The starting design is an antibody Fv directed at a GyrI-like small molecule binding domain protein from Kurthia. All structures and outcomes described here are computed predictions, and none has been tested experimentally.

Target sequence: MIQLKSICEIRTNNFHDPDMAMKFDQLWNEATPYKLDGTVLYGVYSQYESNYKGDYTVGVYRESQIGDLNIDVNTAYKSYVVDHHDPMGVFKTWQKIWQEEDDGVINRAYTYDFEKYEADGTITIHIAIDTCL

Starting design: VH: QVQLVQSGAEVKKPGSSVKVSCKASGYTSDLYTISWVRQAPGQGLEWIGGINPESGTTNYNAKFQGRVTITVDKSTTTAYMELSSLRSEDTAVYFCARLNDISGLIVLDVWGQGTTVTVSS VL: DIQMTQSPSSLSASVGDRVTITCKASQSIRYYLAWYQQKPGKAPKFLIYAASSLASGVPDRFSGSGSGTDFTLTISSLQPEDFATYFCQQYYKAPWTFGQGTKLEIK

This is the structural model for those sequences.
Amino acid sequence: MIQLKSICEIRTNNFHDPDMAMKFDQLWNEATPYKLDGTVLYGVYSQYESNYKGDYTVGVYRESQIGDLNIDVNTAYKSYVVDHHDPMGVFKTWQKIWQEEDDGVINRAYTYDFEKYEADGTITIHIAIDTCL
Amino acid sequence: QVQLVQSGAEVKKPGSSVKVSCKASGYTSDLYTISWVRQAPGQGLEWIGGINPESGTTNYNAKFQGRVTITVDKSTTTAYMELSSLRSEDTAVYFCARLNDISGLIVLDVWGQGTTVTVSS
Amino acid sequence: DIQMTQSPSSLSASVGDRVTITCKASQSIRYYLAWYQQKPGKAPKFLIYAASSLASGVPDRFSGSGSGTDFTLTISSLQPEDFATYFCQQYYKAPWTFGQGTKLEIK
């Protein structure tokens, strides 16, 4: 179990929202004080309308004992290591995930997916997997 | 591969309306967001707006808000752009373009051939 | 609205030349910048996304660079088919806006 407290959330769509880029920029700007303190940050994706082409909610979270969100990481997740030296590394990793989904390599549960931003700069993406195949 | 085919050229009088169609064809099981962009003679490109084909939600450039209506007919995979209260400065080539599905970026990767709209008395 | 300013407005070059076109945004758009090529009487052709990533099927003589407000498109060895007008476009926020274009002419 990871207990998380929200900093900020937005609702967007990767394919239909002409303000998506600005919304993401503003979202992560709200996390700047926590990043300067070396806090581990989470980008959490939830409330999916459908698949990755639909509307979703994304929020920035930090670990907190008084958190308003609990994620059970002991359930089935597939983790991806991001090349954090590439400014587009997170984006390219999501492209790989969507391609794997389209190819049937993974079967996504569409519950909670998250990006973890470590204090040392390490980034990982964690995708909830449906193991009922 | 996706192709966008637009309706033919139009000559209109000031104060009238024009409705341009954009039909998607080729391999796709999904509807993609269609955006509309215009280009006046000898001028640059100007984004008009777009439509989410699933929800029907539109986003318009404020410059055109109140004069433009973008719709989609899912059964024919055809998008429409209607511009009302035409003026001579609305004379342009009107393009439809698909927001691409490459890498989840919102960029205009497939364009229709353009529809020339001439507004003159 | 975010204004996109291209430089130069036109240039003349010979086959084999290296050319550079610049695009400046009125505020930071990070890397949310696309480039298009347009030939007379034709629709724009998508070349580059995310400032530097080539679209599928685009020759590698095309390259893009930059972030924030200052961006460049470079053609390393100009070919006859590259004479066209080039547009940058920001997709950071609505309304999406284009540069005024750079016309590349044969010398």
């Amino acid at each position: 179990m990871i207990q998380l407290k929200s900093i900020c959330e937005i609702r967007t769509n990767n394919f239909h929202d002409p303000d998506m880029a600005m919304k993401f920029d503003q979202l992560w700007n709200e996390a700047t004080p926590y990043k300067l303190d070396g806090t581990v940050l989470y980008g959490v994706y939830s409330q999916y309308e459908s698949n990755y082409k639909g509307d979703y909610t994304v929020g920035v979270y930090r670990e907190s004992q008084i958190g308003d969100l609990n994620i059970d990481v002991n359930t089935a997740y597939k983790s991806y290591v991001v090349d954090h030296h590439d400014p587009m590394g997170v984006f390219k990793t999501w492209q790989k995930i969507w391609q794997e989904e389209d190819d049937g390599v993974i079967n996504r549960a569409y519950t909670y997916d998250f990006e973890k931003y470590e204090a040392d700069g390490t980034i990982t993406i964690h995708i909830a997997i449906d193991t009922c195949l | 591969q996706v192709q966008l085919v637009q309706s033919g050229a139009e000559v209109k009088k000031p104060g009238s309306s024009v409705k341009v169609s954009c039909k998607a064809s080729g391999y796709t099981s999904d509807l993609y967001t269609i955006s509309w962009v215009r280009q006046a003679p000898g001028q640059g490109l100007e984004w008009i707006g777009g439509i989410n084909p699933e929800s029907g939600t539109t986003n318009y450039n404020a410059k055109f808000q109140g004069r433009v209506t973008i719709t989609v007919d899912k059964s024919t995979t055809t998008a429409y752009m209607e511009l009302s209260s035409l003026r001579s400065e609305d004379t342009a080539v009107y393009f439809c373009a698909r927001l691409n599905d490459i890498s989840g970026l919102i960029v205009l990767d497939v364009w229709g051939q353009g529809t020339t709209v001439t507004v003159s008395s | 609205d975010i204004q996109m300013t291209q430089s130069p407005s036109s240039l003349s070059a010979s086959v084999g030349d290296r050319v550079t076109i610049t695009c400046k945004a009125s505020q930071s758009i990070r890397y949310y910048l696309a480039w298009y090529q347009q030939k007379p009487g034709k629709a724009p052709k998508f070349l580059i996304y995310a400032a530097s990533s080539l679209a599928s099927g685009v020759p590698d003589r095309f390259s893009g660079s930059g972030s924030g407000t200052d961006f460049t498109l470079t053609i390393s060895s100009l070919q006859p088919e590259d004479f066209a007008t080039y547009f940058c476009q920001q997709y950071y926020k609505a309304p999406w806006t284009f540069g005024q274009g750079t016309k590349l002419e044969i010398k």

Residues are numbered sequentially along each chain, not by an antibody scheme. The Fv sits mainly on a target loop running from N13 to D19 and on the helix that follows. Heavy-chain T33, N52 and P53 gather around target H16, while the third heavy-chain loop, CDR-H3, reaches target F15, M20 and F91. Heavy-chain D30 forms a salt bridge with target K53. The light chain covers target P18 and D19 and meets the helix at A21, M22 and D25.

## Mutant 1: heavy-chain S103Y and I106L

If heavy-chain S103Y and I106L are engineered into this binder, the target is predicted to find it a tighter partner. Both lie in CDR-H3. S103 only grazes target F91, Q95 and W98, whereas Y103 rests against Q95 and makes a backbone hydrogen bond with it. L106 keeps the isoleucine's contact with target M20 and also reaches N14 and F15. Fuller packing probably explains the gain, though neither swap can be credited alone. Both are carried forward.

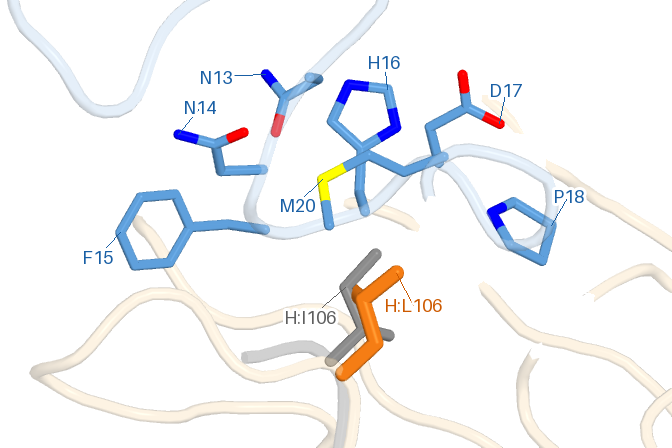
Heavy-chain I106L is shown near target N14, F15 and M20, with the old side chain gray, the new one orange and target residues blue. Each close-up shows one of several predicted models, with close polar atoms joined by dashes; the text follows the consensus of the predictions, so the two can differ.

## Mutant 2: heavy-chain D101N

Heavy-chain D101N is likely an improvement. In the best design so far, this CDR-H3 aspartate hardly meets target F15. The asparagine packs against F15 and W98, hydrogen-bonds to the backbone of N14 and makes a backbone hydrogen bond with Q95. A neutral amide can donate a hydrogen bond and is probably easier to bury beside aromatic rings than a carboxylate. The swap is kept.

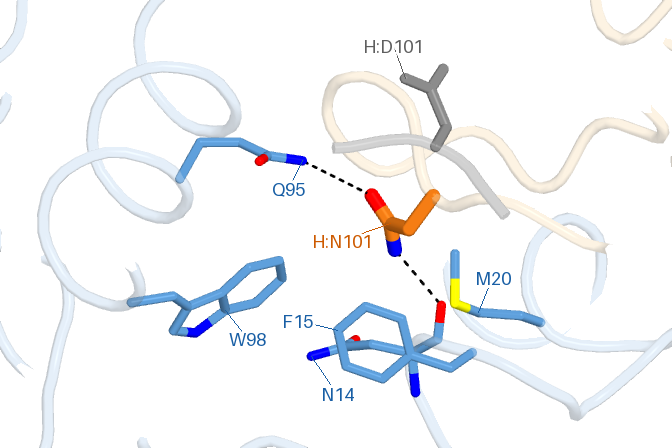
Heavy-chain D101N is shown with target N14, F15, Q95 and W98, the old binder overlaid on the new pose.

## Mutant 3: heavy-chain Y32L

In the presence of heavy-chain Y32L, predicted binding appears unaffected. Neither residue makes a lasting target contact from this CDR-H1 position, which suggests that the ring contributes little. Hydrogen bonds around target H16 rearrange without evident benefit, and the swap is not kept.

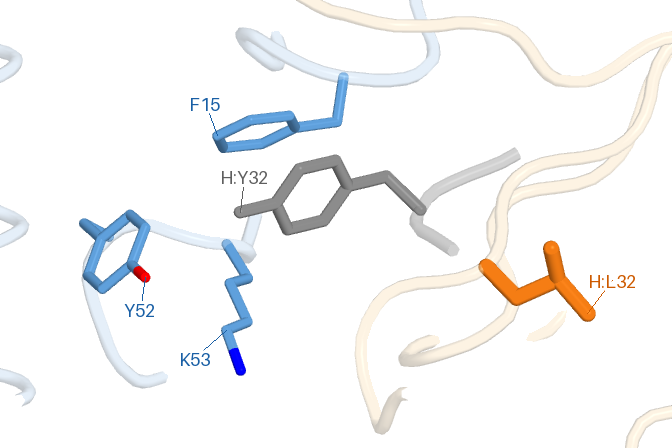
Heavy-chain Y32L is shown with target F15, Y52 and K53.

## Mutant 4: light-chain Y92M and K93I

With light-chain Y92M and K93I built in, the target is expected to find the binder a much looser partner. In CDR-L3, M92 preserves the tyrosine's packing against target A21, M22 and D25 and its backbone bond to M22, but loses the hydrogen bond to D25. I93 touches M22 as the lysine does. Heavy-chain N59 also loses its bond to the target H16 backbone. Removing a hydroxyl and a positive charge near acidic target residues may be costly, but the two effects cannot be separated. Neither swap is retained.

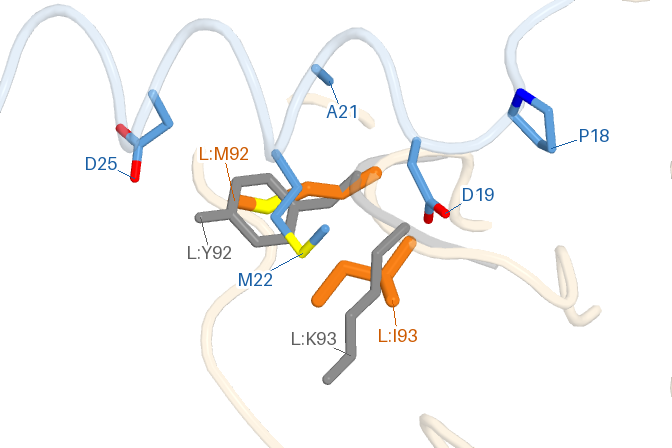
Light-chain Y92M and K93I are shown with target D19, A21, M22 and D25.

## Mutant 5: light-chain Y32S

Light-chain Y32S is likely a setback. The CDR-L1 tyrosine lies against target A21, which serine scarcely reaches, and heavy-chain W47 loses contact with target P18. Because alanine projects so little from the helix, covering it probably takes a large binder side chain. The tyrosine stays.

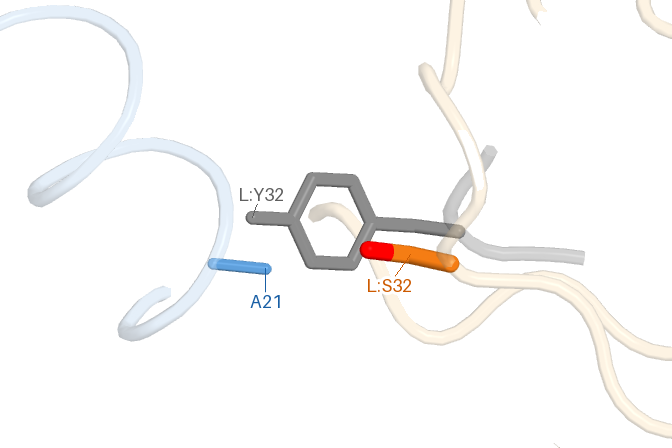
Light-chain Y32S is shown with target A21.

## Mutant 6: heavy-chain Y32I

With heavy-chain Y32I present, modelled binding appears unchanged. Isoleucine, like tyrosine and leucine here, has no stable contact with the target. Neighbouring heavy-chain L31 picks up contacts with target F15 and K53, to no net advantage. The best design so far stands.

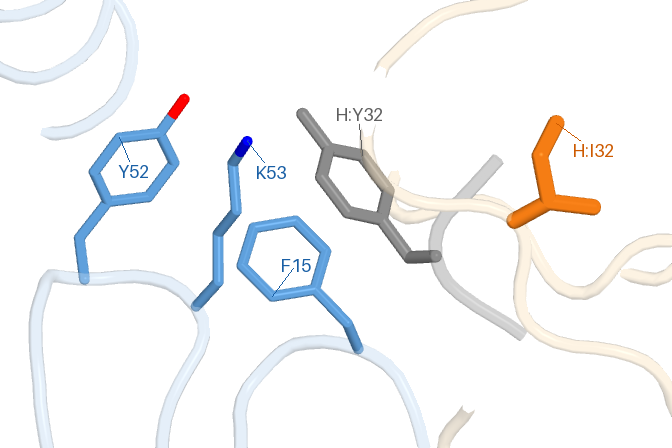
Heavy-chain Y32I is shown with target F15, Y52 and K53.

## Mutant 7: heavy-chain T33S

If heavy-chain T33S is introduced, the target is predicted to find the binder an essentially unchanged partner. Serine still sits against target H16, but the threonine's hydrogen bond to the F15 backbone disappears, as does the bond from heavy-chain N59 to the H16 backbone. These bonds seem to carry little weight, perhaps because water can replace them. T33 is retained.

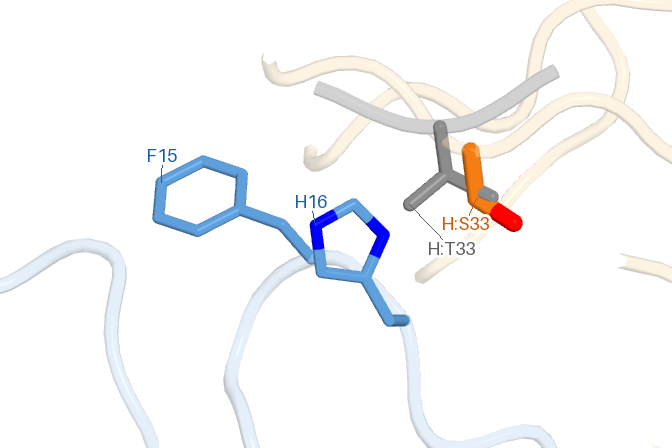
Heavy-chain T33S is shown with target F15 and H16.

## Mutant 8: light-chain A94K

Light-chain A94K is likely a step backward. Both residues pack against target P18 from CDR-L3 and make a backbone hydrogen bond with D19. Heavy-chain N59 loses its bond to the target H16 backbone, but that also happens without penalty in mutant 7, so the contacts do not explain the result. A long, charged side chain may simply be harder to accommodate here. The alanine stays.

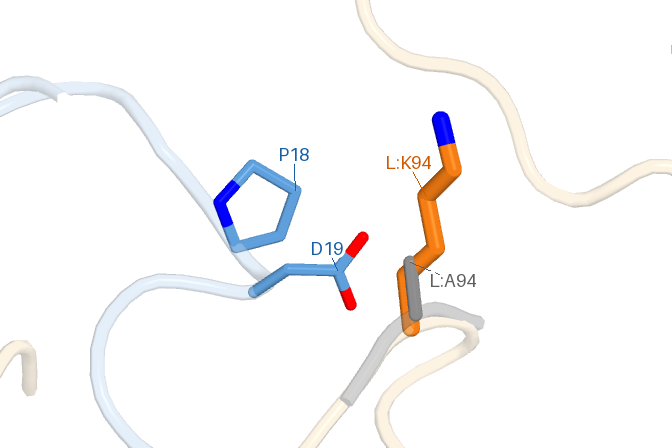
Light-chain A94K is shown with target P18 and D19.

## Mutant 9: heavy-chain T33N and light-chain Y92T

In the presence of heavy-chain T33N and light-chain Y92T, predicted binding appears diminished. Heavy-chain N33 leans on target F15, giving up the threonine's bond to that residue's backbone and its contact with H16. Light-chain T92 keeps its packing and backbone bond with target M22 but no longer engages A21 or D25. As in mutant 4, losing the tyrosine is a plausible cause, although a second swap again prevents a firm assignment. Both are dropped.

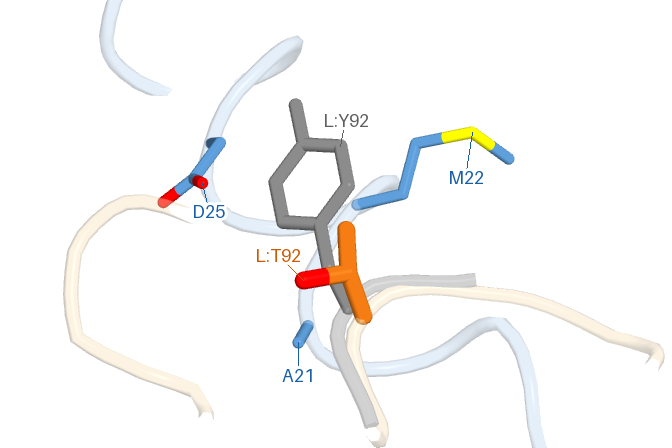
Light-chain Y92T is shown with target A21, M22 and D25.

## Mutant 10: light-chain R30Y

Once light-chain R30Y is engineered in, the target is expected to find the binder a looser partner. The CDR-L1 arginine forms a salt bridge with target D25. Tyrosine still packs there and offers a hydrogen bond, but a neutral hydroxyl apparently cannot make up for the charge pairing. The arginine is kept.

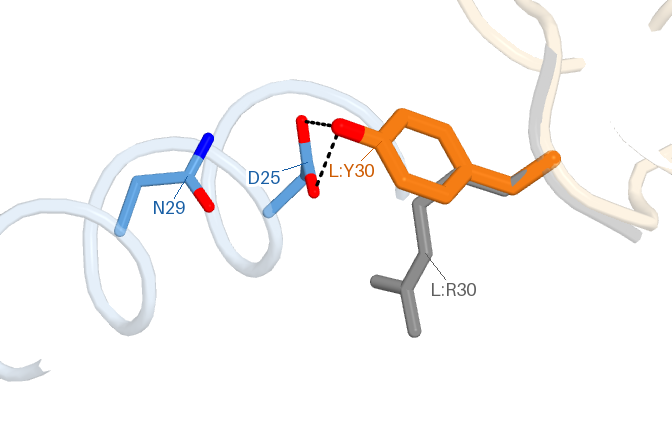
Light-chain R30Y is shown with target D25 and N29.

## Mutant 11: heavy-chain Y103F and L106W

Together, heavy-chain Y103F and L106W are likely a major setback. In the best design so far, Y103 spreads across target M88, F91, K92 and Q95, whereas F103 holds only K92. W106 keeps the leucine's contacts with target F15 and M20 and adds packing against N14 and a bond to its backbone. The bulky indole may displace CDR-H3, or the missing hydroxyl may let the ring at 103 shift. This mutant cannot distinguish the two, and neither swap is kept.

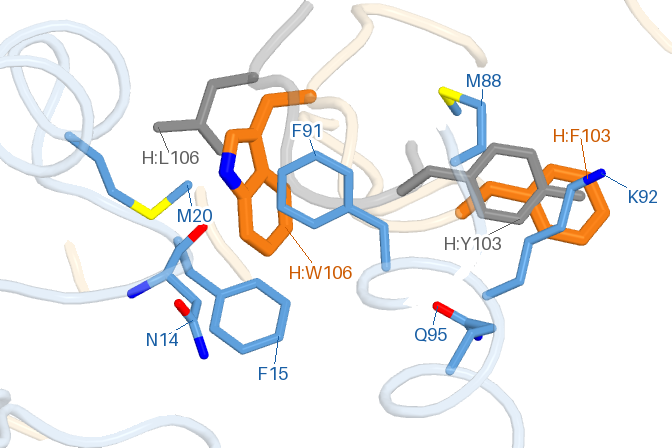
Heavy-chain L106W and Y103F are shown with target N14, F15, M20, M88, F91, K92 and Q95.

## Mutant 12: heavy-chain S29D

In the presence of heavy-chain S29D, computed binding appears unaffected. Neither serine nor aspartate steadily engages the target from this CDR-H1 position, so the added charge probably has no partner across the interface. The swap is not carried forward.

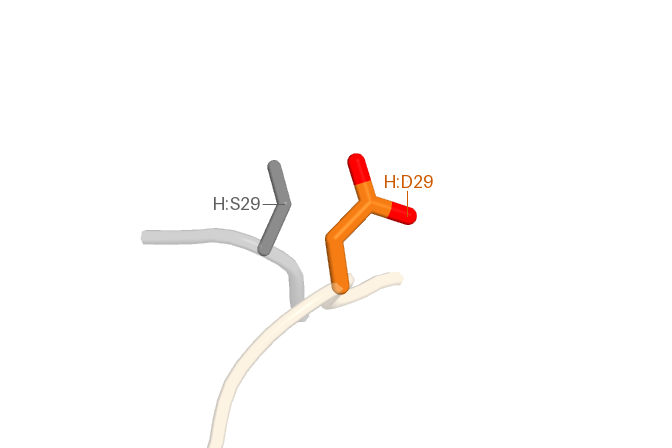
Heavy-chain S29D is shown with no target residue close enough to be drawn.

## Mutant 13: heavy-chain N52T

If heavy-chain N52T is built in, the target is predicted to find the binder much the same partner. Threonine keeps this CDR-H2 position against target H16 but lacks the asparagine's hydrogen bond to it. Heavy-chain T57 gains contact with H16, which may offset the loss. The best design so far is unchanged.

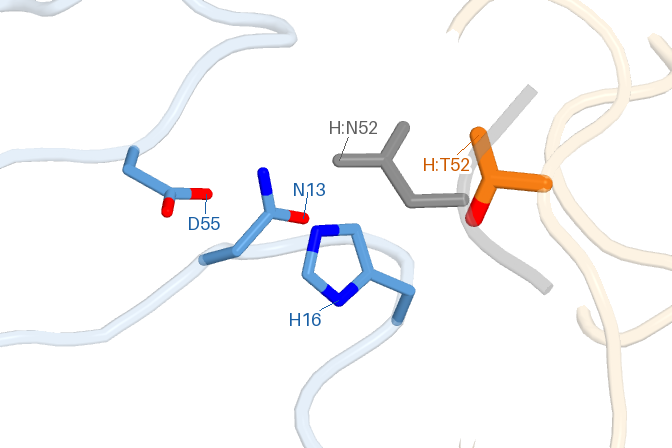
Heavy-chain N52T is shown with target N13, H16 and D55.

## Mutant 14: heavy-chain N101V

Heavy-chain N101V is likely a setback. Valine preserves the packing against target F15 and W98 and the backbone hydrogen bond with Q95. It also touches target N14, but cannot bond to that residue's backbone as the amide does. Since asparagine outperforms both aspartate and valine, a neutral hydrogen-bond donor seems to be what suits this site. N101 stays.

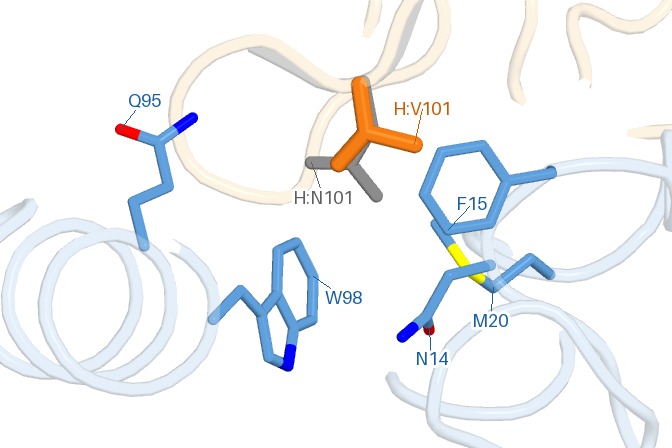
Heavy-chain N101V is shown with target N14, F15, Q95 and W98.

## Mutant 15: heavy-chain L106H and light-chain K93F

With heavy-chain L106H and light-chain K93F present, predicted binding appears greatly diminished. Heavy-chain H106 retains target M20 and bonds to the N14 backbone, but loses the leucine's contact with F15. Light-chain F93 meets target M22 as the lysine does. A polar ring may suit the hydrophobic F15 and M20 patch poorly, and the lysine's charge may also matter, but neither effect is isolated. Both swaps are discarded.

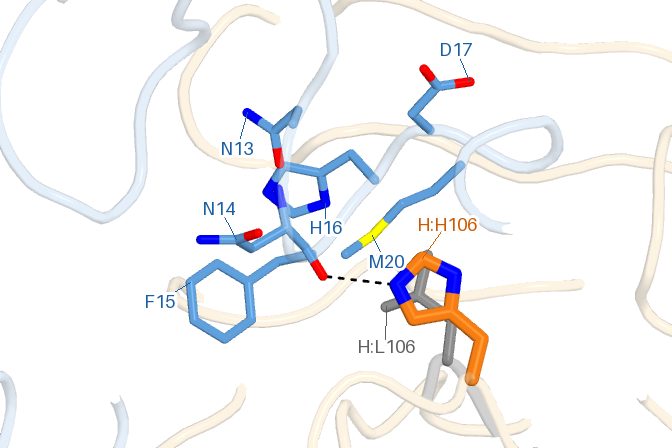
Heavy-chain L106H is shown with target N14, F15 and M20.

## Mutant 16: heavy-chain N52D

If heavy-chain N52D is engineered into this binder, the target is expected to find it a tighter partner. Aspartate packs against and hydrogen-bonds to target H16 just as asparagine does. Heavy-chain T57 gains contact with H16, but it does so with N52T too, so the contacts alone do not explain the gain. The negative charge may strengthen the interaction with the histidine or complement nearby target K53. The swap is kept.

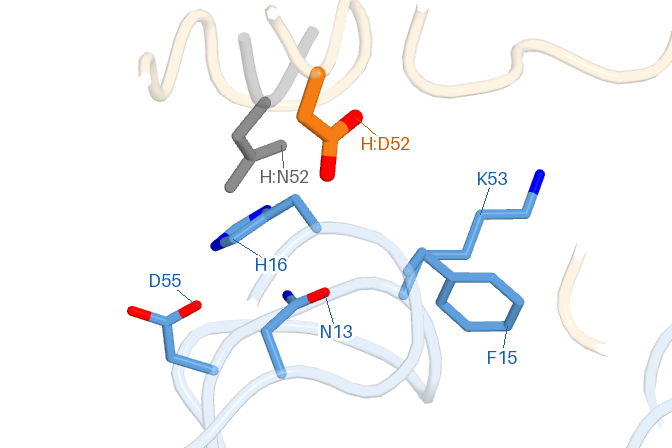
Heavy-chain N52D is shown with target F15, H16, K53 and D55.

## The best design and what the target favors

The best design overall is mutant 16, which carries heavy-chain N52D, D101N, S103Y and I106L with the starting light chain. It is predicted to bind far better than the starting design.

Final design: VH: QVQLVQSGAEVKKPGSSVKVSCKASGYTSDLYTISWVRQAPGQGLEWIGGIDPESGTTNYNAKFQGRVTITVDKSTTTAYMELSSLRSEDTAVYFCARLNNIYGLLVLDVWGQGTTVTVSS VL: DIQMTQSPSSLSASVGDRVTITCKASQSIRYYLAWYQQKPGKAPKFLIYAASSLASGVPDRFSGSGSGTDFTLTISSLQPEDFATYFCQQYYKAPWTFGQGTKLEIK

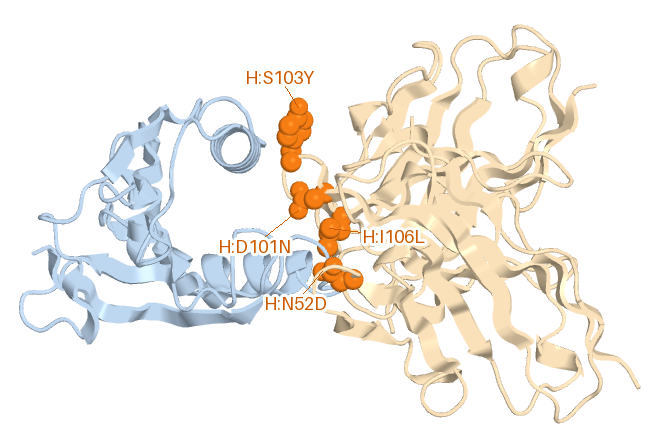
The whole final complex is shown with the target pale blue, the binder pale orange and the side chains that differ from the start as orange spheres.

The predictions favor a binder that holds the target from N14 to D25 while CDR-H3 also covers the surface from M88 to Q95. On the heavy chain, they favor an aspartate at 52 against target H16 and a neutral amide at 101 that bonds to the target N14 backbone. They also favor a tyrosine at 103 across target M88, F91, K92 and Q95, and a medium-sized aliphatic leucine at 106 against target F15 and M20, although both rest on paired swaps. Heavy-chain 29, 32 and 33 tolerate the single swaps tried but gain nothing from them.

On the light chain, the predictions favor a positive arginine at 30 facing target D25, a large ring at 32 over target A21 and a small residue at 94 beside target P18. Light-chain Y92, which hydrogen-bonds to target D25, and light-chain K93 also seem worth preserving, again on the evidence of paired swaps.

They disfavor aspartate or valine at heavy-chain 101, and on the light chain a neutral tyrosine at 30, a small serine at 32 or a lysine at 94. The largest predicted losses come from pairs that put a ring at heavy-chain 106 or a hydrophobic residue at light-chain 93. Both rings tried at heavy-chain 106 add a hydrogen bond in designs that lose packing and fare far worse, so a new bond alone is a poor guide to predicted affinity for this target.